# Designing a minibinder for a cyclophilin-like fold protein

A surface made largely of loops, with charged and nonpolar side chains close together, poses a chemical problem: a binder has to cover the greasy parts without burying polar groups that then lack a partner. Here that surface belongs to a cyclophilin-like fold protein from Prolixibacteraceae, and the sequence shown may be one domain of it. All structures and binding outcomes below come from prediction, not from experiment.

Target: MKIRIHSKNTVLTATLNESKTAINFAALLPVNLNLDDYGQSSKISKLAQRLDVTDADDGFAPKAGDIIYFAPLGNIAIFYEDVKYSSGLIKIGELDGNAKALKAIENIKARIDLTEQDAYNVLSMLKNKELQEDE

Starting binder, 65 residues: SLRFKGLDPREVVENIDPYAEQIVEFGLPEDAEDMAEFLREWGYPEEAEELLRKVREVRERKARQ

Predicted starting complex, target first:
Amino acid sequence: MKIRIHSKNTVLTATLNESKTAINFAALLPVNLNLDDYGQSSKISKLAQRLDVTDADDGFAPKAGDIIYFAPLGNIAIFYEDVKYSSGLIKIGELDGNAKALKAIENIKARIDLTEQDAYNVLSMLKNKELQEDE
Amino acid sequence: SLRFKGLDPREVVENIDPYAEQIVEFGLPEDAEDMAEFLREWGYPEEAEELLRKVREVRERKARQ
Repeated sequence: MKIRIHSKNTVLTATLNESKTAINFAALLPVNLNLDDYGQSSKISKLAQRLDVTDADDGFAPKAGDIIYFAPLGNIAIFYEDVKYSSGLIKIGELDGNAKALKAIENIKARIDLTEQDAYNVLSMLKNKELQEDE
Repeated sequence: SLRFKGLDPREVVENIDPYAEQIVEFGLPEDAEDMAEFLREWGYPEEAEELLRKVREVRERKARQ
């Protein structure tokens, strides 16, 4: 599923995976995020809502380009460097292009959205996952 | 109640200062107390208090800016 990340001078694209957490993120779109540098490895923003992590692995080792949800603090990150395994990190997608270019940008004021067709598909995917959990 | 699923409490206690900074900058209002309770549940009550002290120090520093 493709998402678009609109900033002042550019539009980046990314591909979300099919995890429950990624589908939860897609269901929040469109959102405006203020992505700030963290640890010289990623751009991070708060999310106003916590995502469903019931099917997630315990942690992840991010690669440059990975889009990560950090469940303990409920934030979203886009990595531009490889980082060692950390618990609580959940990969939900990845940038389609050169993530290392993000390092030079101090702050990214972004609007993130998806197509109307994909917004419709996300609602269907959430409905199906909720029915499976009721079993 | 699964927000801390898989989180290794030893990673938190070994990185108190970075976690405190991240809580203040990128967390929600309740995250400091929730993380401290998580640490207490896993047998790190002193480190839970250290985390809360550091979070307060970071909040006070940013309030002066």

Each round makes one or more swaps in the baseline, the best design so far, and is judged against it.

## Round 1: Arg3 to Tyr

Swapping the binder's Arg3 to Tyr is predicted to be neutral. This loop position trades a positive charge for an aromatic ring, but neither the starting design nor the variant docks convincingly, so there are no contacts to compare. The baseline stays.

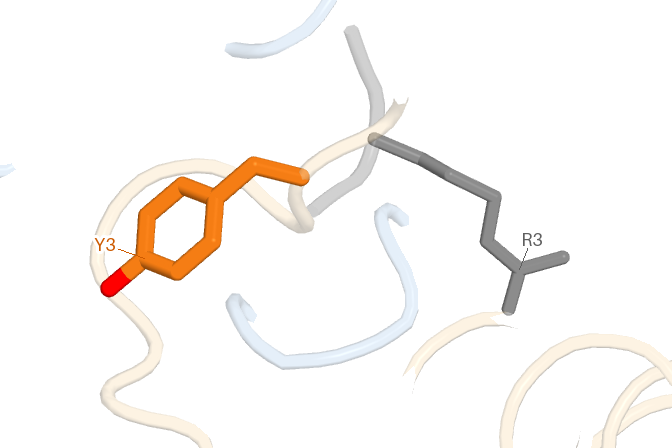
Arg3 to Tyr, with the old binder overlaid on the new pose, the old side chain gray and the new one orange; target residues, blue in these close-ups, are too distant to appear. Here and below, any dashes link polar atoms that lie close in one sampled model; a bond that most other predictions lack is treated as absent in the text.

## Round 2: Pro18 to Ser and Glu30 to Ile

Pro18 to Ser in the binder's first helix, paired with Glu30 to Ile in a loop, leaves the modelled interaction about the same. The binder still has no definite place on the target, and neither swap is kept.

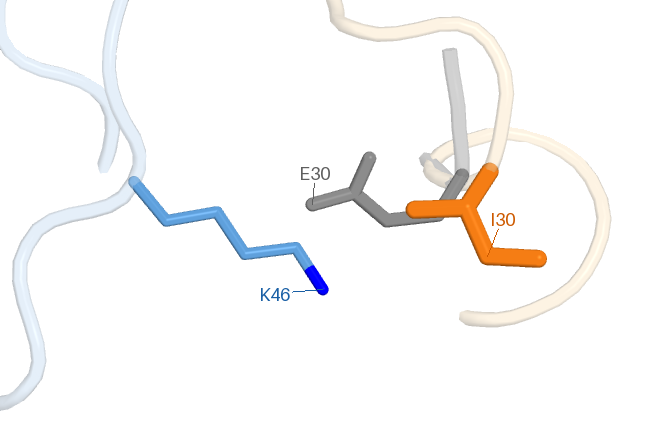
Glu30 to Ile and target Lys46, with the old binder overlaid on the new pose.

## Round 3: Asp31 to Glu

Asp31 to Glu is predicted to be harmless but no help. Lengthening this acidic loop residue by one carbon leaves the binder's position unresolved, and the starting design remains the baseline.

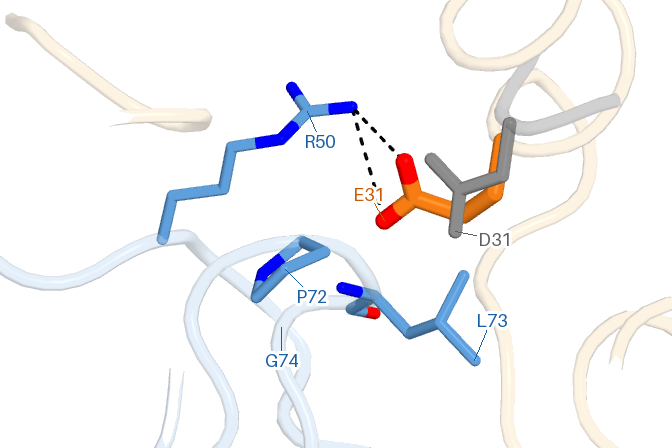
Asp31 to Glu with target Arg50, Pro72, Leu73 and Gly74.

## Round 4: Glu25 to Leu

With Glu25 to Leu, the modelled interaction gets stronger. The binder now takes up a defined pose, in which Leu25, on the first helix, only grazes target Lys46. That contact hardly explains the gain; removing a negative charge near target Asp36 may matter more. Leu25 enters the baseline.

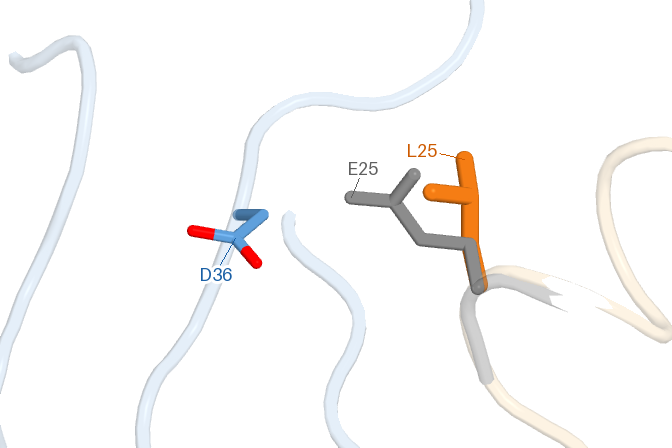
Glu25 to Leu beside target Asp36.

## Round 5: Ile23 to Ser and Phe26 to Gln

Ile23 to Ser and Phe26 to Gln, both in the first helix, are together predicted to stabilize the complex greatly. Ser23 rests against target Leu73, as Ile23 does before it. Phe26 lies on target Asp36, Tyr38, Ile44 and Asn75, whereas Gln26 sits against Ile44 and Ser45 and hydrogen-bonds to the backbone of Lys46. An amide can satisfy exposed backbone in a way that a phenyl ring cannot.

The whole binder also shifts. Its Leu2 leaves target Thr54, and its Arg3 and Phe4 lose their contacts with target Pro72. Phe4 moves onto target Arg50, while binder Lys5 meets target Asp52 and forms a backbone-to-backbone hydrogen bond with Val53. Neither swap can be credited alone, and both are carried forward.

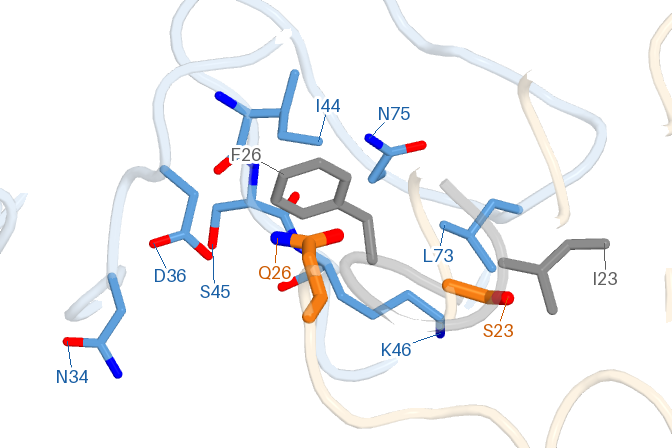
Phe26 to Gln and Ile23 to Ser with target Asp36, Ile44, Ser45, Lys46, Leu73 and Asn75.

## Round 6: Lys5 to Arg

The Lys5 to Arg variant is expected to be a weaker binder. In this loop, Lys5 leans on target Leu51 and Asp52. Arg5 keeps the Asp52 contact and the backbone bond to Val53, loses Leu51, and adds salt bridges to target Asp52 and Glu133.

Elsewhere, binder Glu14 and Asn15 lose their hydrogen bonds to target Ser87, while binder Glu11 gains bonds to Ser87 and Gly88 and touches Pro72. The new salt bridges may not pay for this rearrangement. Lys5 stays.

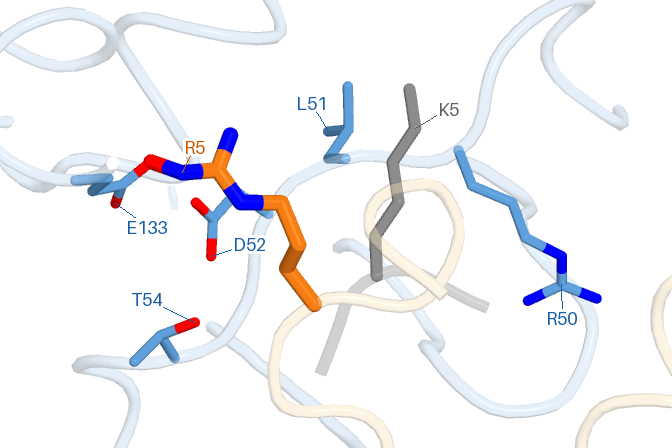
Lys5 to Arg with target Arg50, Leu51, Asp52, Thr54 and Glu133.

## Round 7: Glu11 to Pro and Asp31 to Val

Combining Glu11 to Pro with Asp31 to Val is predicted to be very harmful. In the baseline, Glu11 sits against target Gly88 and Asp31 forms a salt bridge with target Arg50; the variant has no reliable pose. Proline could distort the first helix, and valine cannot pair with a charge, so either might be responsible. Both are dropped.

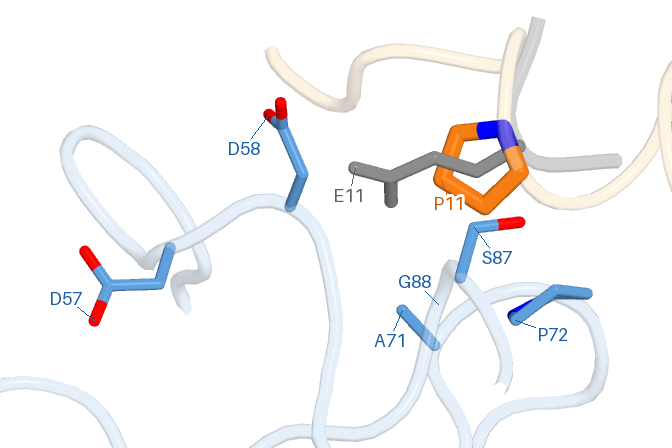
Glu11 to Pro, overlaid on the baseline pose, with target Asp57, Asp58, Pro72, Ser87 and Gly88.

## Round 8: Met35 to Gln

Met35 to Gln makes the modelled interaction much weaker. Met35, in the binder's second helix, only brushes target Arg50 and Pro72, yet the variant no longer docks clearly. A nonpolar side chain here may support the binder's own fold, which a polar amide would do poorly. Met35 is retained.

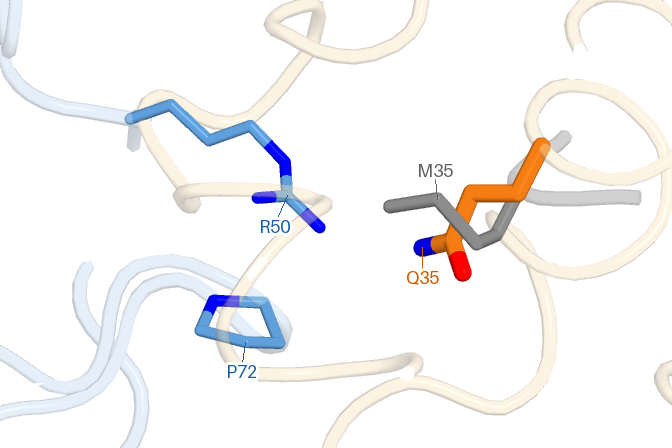
Met35 to Gln, overlaid on the baseline pose, with target Arg50 and Pro72.

## Round 9: Phe4 to Met

Phe4 to Met is predicted to be strongly deleterious. The ring of this loop residue lies against target Arg50, and with methionine the pose becomes uncertain. A flat aromatic face suits an arginine side chain, and a flexible thioether is probably a poor substitute. The baseline keeps Phe4.

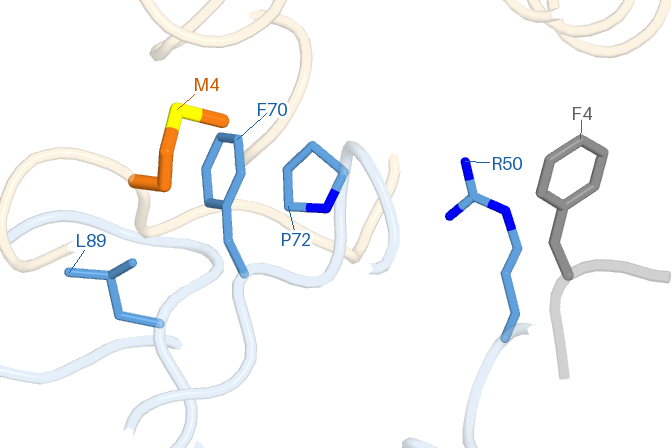
Phe4 to Met, overlaid on the baseline pose, with target Arg50, Phe70, Pro72 and Leu89.

## Round 10: Gln22 to Phe

Changing Gln22 to Phe is predicted to destabilize the complex severely. From the first helix, Gln22 nestles against target Tyr38, Ile44 and Phe70 and hydrogen-bonds to Asn75. A ring might seem to suit those neighbours, but it is bulkier and cannot make that bond. The variant finds no settled pose and is discarded.

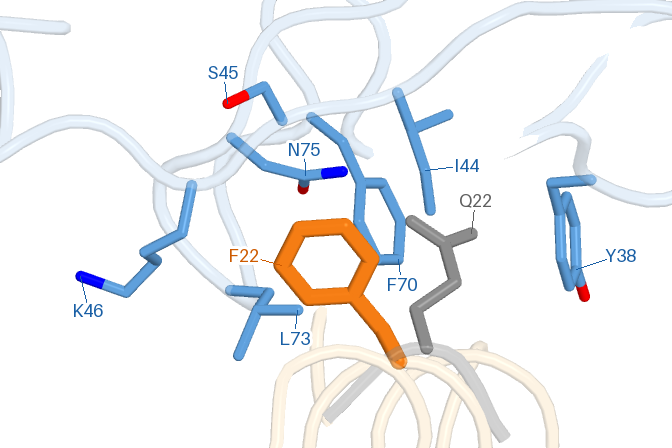
Gln22 to Phe, overlaid on the baseline pose, with target Tyr38, Ile44, Phe70, Leu73 and Asn75.

## Round 11: Gln22 to Arg

Gln22 to Arg is expected to give a far weaker binder. Again the docking becomes unreliable. Arginine can donate hydrogen bonds, but it is longer and brings a charge into largely nonpolar surroundings. The spot beside target Asn75 seems to call for a neutral polar group of modest size, and Gln22 stays.

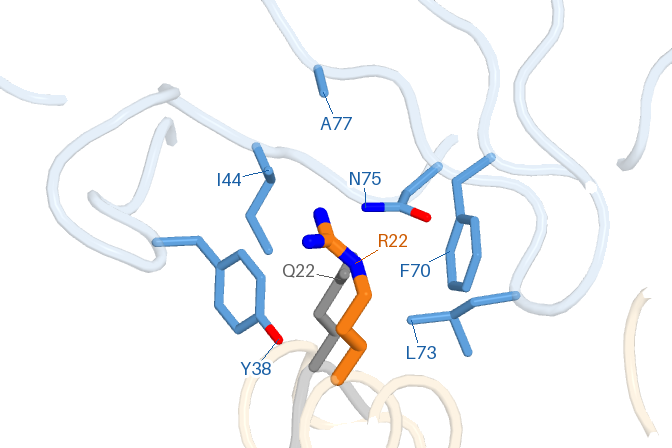
Gln22 to Arg, overlaid on the baseline pose, with target Tyr38, Ile44, Phe70 and Asn75.

## Round 12: Gln22 to Met and Leu25 to Glu

With Gln22 to Met and Leu25 to Glu, the modelled interaction weakens sharply. No clear pose remains. Methionine is close to glutamine in size but lacks the amide that bonds to target Asn75. Leu25 by now rests on target Asp36 and Ile44, where glutamate would put one acid beside another. Both explanations fit earlier rounds, and the pair cannot separate them. Neither swap is kept.

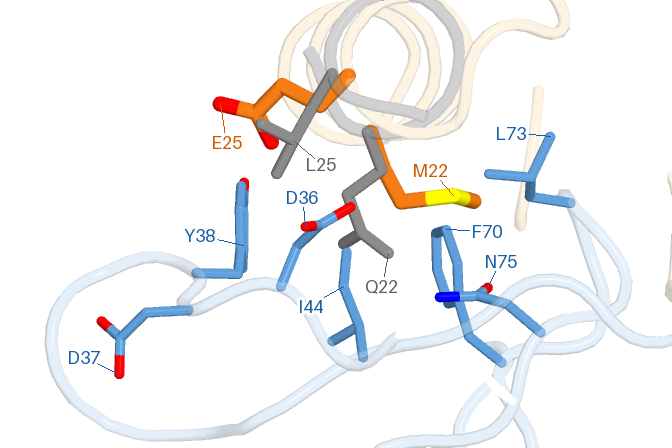
Gln22 to Met and Leu25 to Glu, overlaid on the baseline pose, with target Asp36, Tyr38, Ile44, Phe70 and Asn75.

## Round 13: Pro18 to Glu

Pro18 to Glu is predicted to be neutral. Pro18 touches target Phe70, whereas Glu18 lies against target Tyr38 and hydrogen-bonds to it, and binder Glu21 reaches that tyrosine too. This looks like an even exchange of contacts along the first helix. The baseline is unchanged.

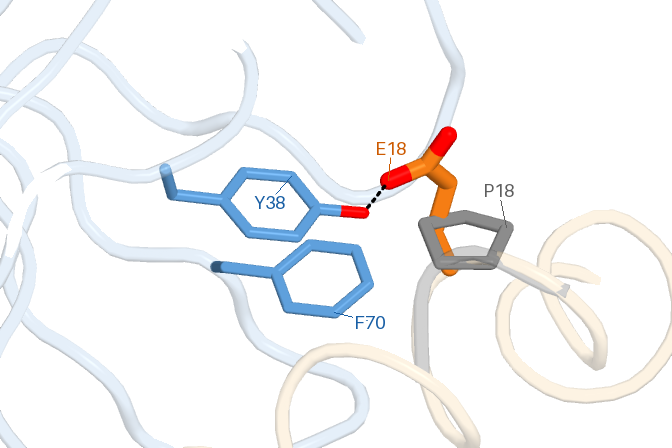
Pro18 to Glu with target Tyr38 and Phe70.

## Round 14: Arg3 to Tyr

On the present baseline, Arg3 to Tyr is predicted to be highly deleterious. Arg3 makes only glancing contact with target Arg50, so the contacts do not explain why the variant loses its pose. The swap is rejected. Its neutral result in round 1 probably reflects a design that had no pose to lose.

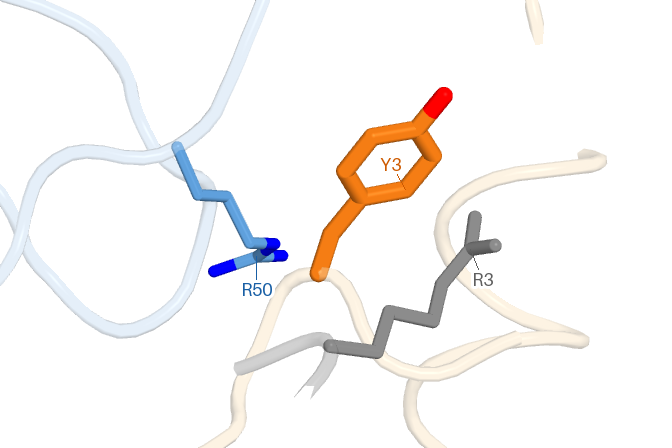
Arg3 to Tyr, overlaid on the baseline pose, with target Arg50.

## Round 15: Glu11 to Leu

Glu11 to Leu is predicted to be beneficial. Leu11 keeps the contact with target Gly88 and adds one with target Asp58. Removing a carboxylate near that acid plausibly relieves repulsion, while leucine still suits a helix. Further away, binder Glu21 meets target Tyr38, and binder Asp31 moves its salt bridge from target Arg50 to Lys46. Leu11 joins the baseline.

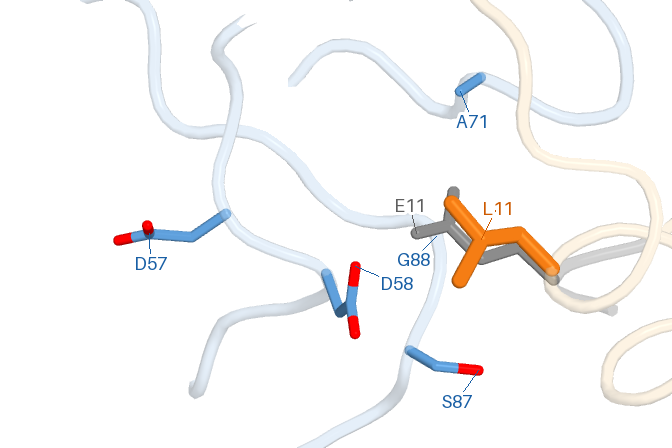
Glu11 to Leu with target Asp57, Asp58, Ala71, Ser87 and Gly88.

## Round 16: Lys5 to Gly

The modelled interaction gets stronger with Lys5 to Gly. Lys5 touches target Leu51 and Asp52 and hydrogen-bonds to the backbone of Arg50. Glycine gives up all of this, keeping only the backbone bond to target Val53. Since the larger arginine fares worse than lysine, the backbone seems to be what matters here, and glycine may let the loop settle with less strain. Gly5 is carried forward.

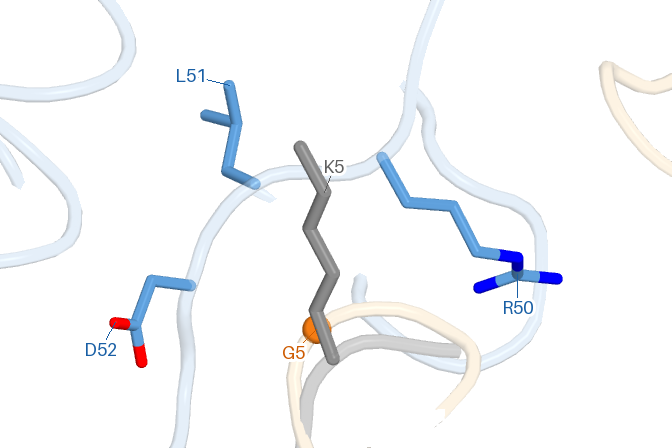
Lys5 to Gly with target Arg50, Leu51 and Asp52.

## Round 17: Leu2 to Pro and Met35 to Val

Leu2 to Pro together with Met35 to Val is predicted to be harmless, with no real gain. Pro2 gives up the loop contact that Leu2 has regained with target Thr54. Val35 skims target Arg50, as Met35 does, and also Pro72, while binder Asp31 again pairs with Arg50. The result suggests that position 35 accepts a smaller nonpolar residue. The baseline stays as it is.

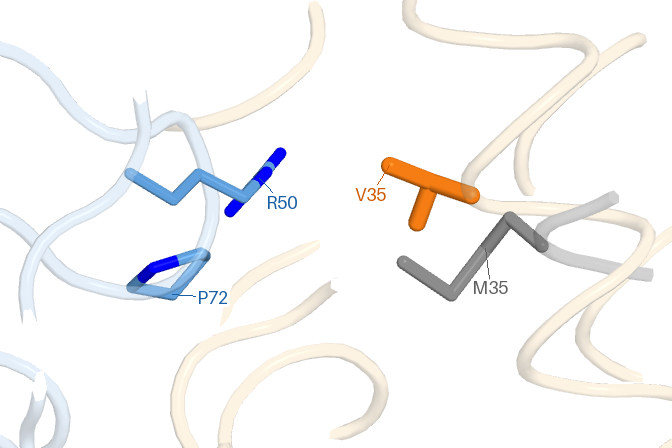
Met35 to Val with target Arg50 and Pro72.

## Round 18: Met35 to Gln

Repeated on this baseline, Met35 to Gln is again predicted to destabilize the complex greatly. Met35 scarcely reaches target Arg50, yet the pose is lost. With valine tolerated in round 17, polarity is a likelier cause than the loss of methionine's particular shape. The swap is not kept.

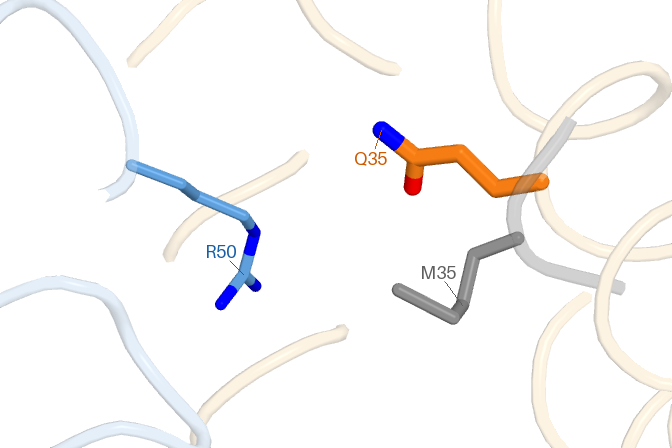
Met35 to Gln, overlaid on the baseline pose, with target Arg50.

## Round 19: Leu2 to His and Gln26 to Tyr

The variant with Leu2 to His and Gln26 to Tyr is expected to be a much weaker binder. His2 loses the contact with target Thr54. Gln26 bonds to target Lys46 through its own backbone, whereas Tyr26 hydrogen-bonds to the backbone of target Ile44, Ser45 and Lys46 and presses against them and Leu73.

These added contacts do not explain the decline. Losing Thr54 is tolerated in round 17, which casts suspicion on the bulky tyrosine, but neither swap is tested alone. Both are dropped.

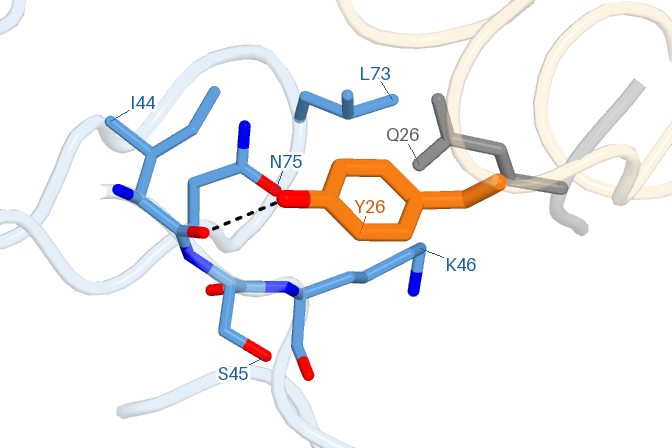
Gln26 to Tyr with target Ile44, Ser45, Lys46, Leu73 and Asn75.

## The resulting design

The best design is the baseline from round 16, carrying Lys5 to Gly, Glu11 to Leu, Ile23 to Ser, Glu25 to Leu and Phe26 to Gln. It is expected to be a far stronger binder than the start, and its interface is modelled with confidence.

Final binder: SLRFGGLDPRLVVENIDPYAEQSVLQGLPEDAEDMAEFLREWGYPEEAEELLRKVREVRERKARQ

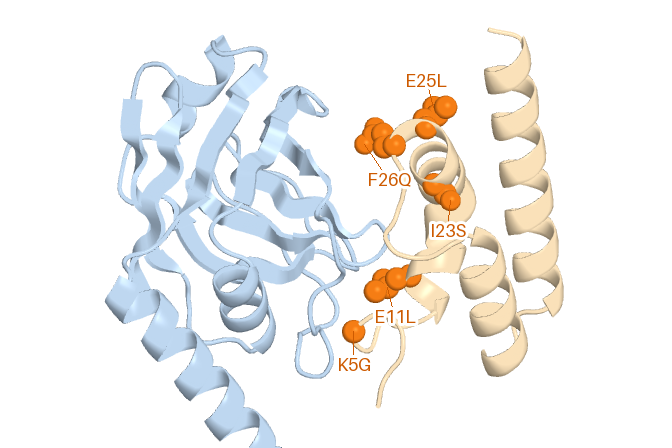
The whole final complex, with the target pale blue, the binder pale orange and side chains that differ from the start as orange spheres.

## What this target wants from a binder

The predictions favor a binder that meets the target with its N-terminal loop, its first helix and the loop that follows. In the N-terminal loop, they favor aromatic Phe4 against target Arg50 and glycine at position 5, its backbone bonded to target Val53. Binder Leu2 and Leu7 add contacts with target Thr54 and Ala71.

Along the helix, they favor nonpolar Leu11 over target Pro72, Ser87 and Gly88, and the neutral amide of Gln22, which bonds to target Asn75 and the backbone of Leu73. Leucine is preferred to glutamate at position 25, although it has no steady contact in the final model. Gln26, introduced together with Ser23, bonds through its backbone to target Lys46. Binder Asn15 covers target Pro72, and Tyr19 and Leu28 flank target Leu73. In the following loop, Pro29 meets target Gln49 and Glu30 forms a salt bridge with target Arg50.

The predictions argue against acids at binder positions 11 and 25, near the target's aspartates, and against Phe or Arg at 22, Arg at 5, Met at 4 and, more tentatively, an aromatic ring at 26. They also favor keeping Arg3 and a nonpolar residue at 35, though both lie at the fringe of the interface. Extra salt bridges and hydrogen bonds do not by themselves make the modelled interaction stronger.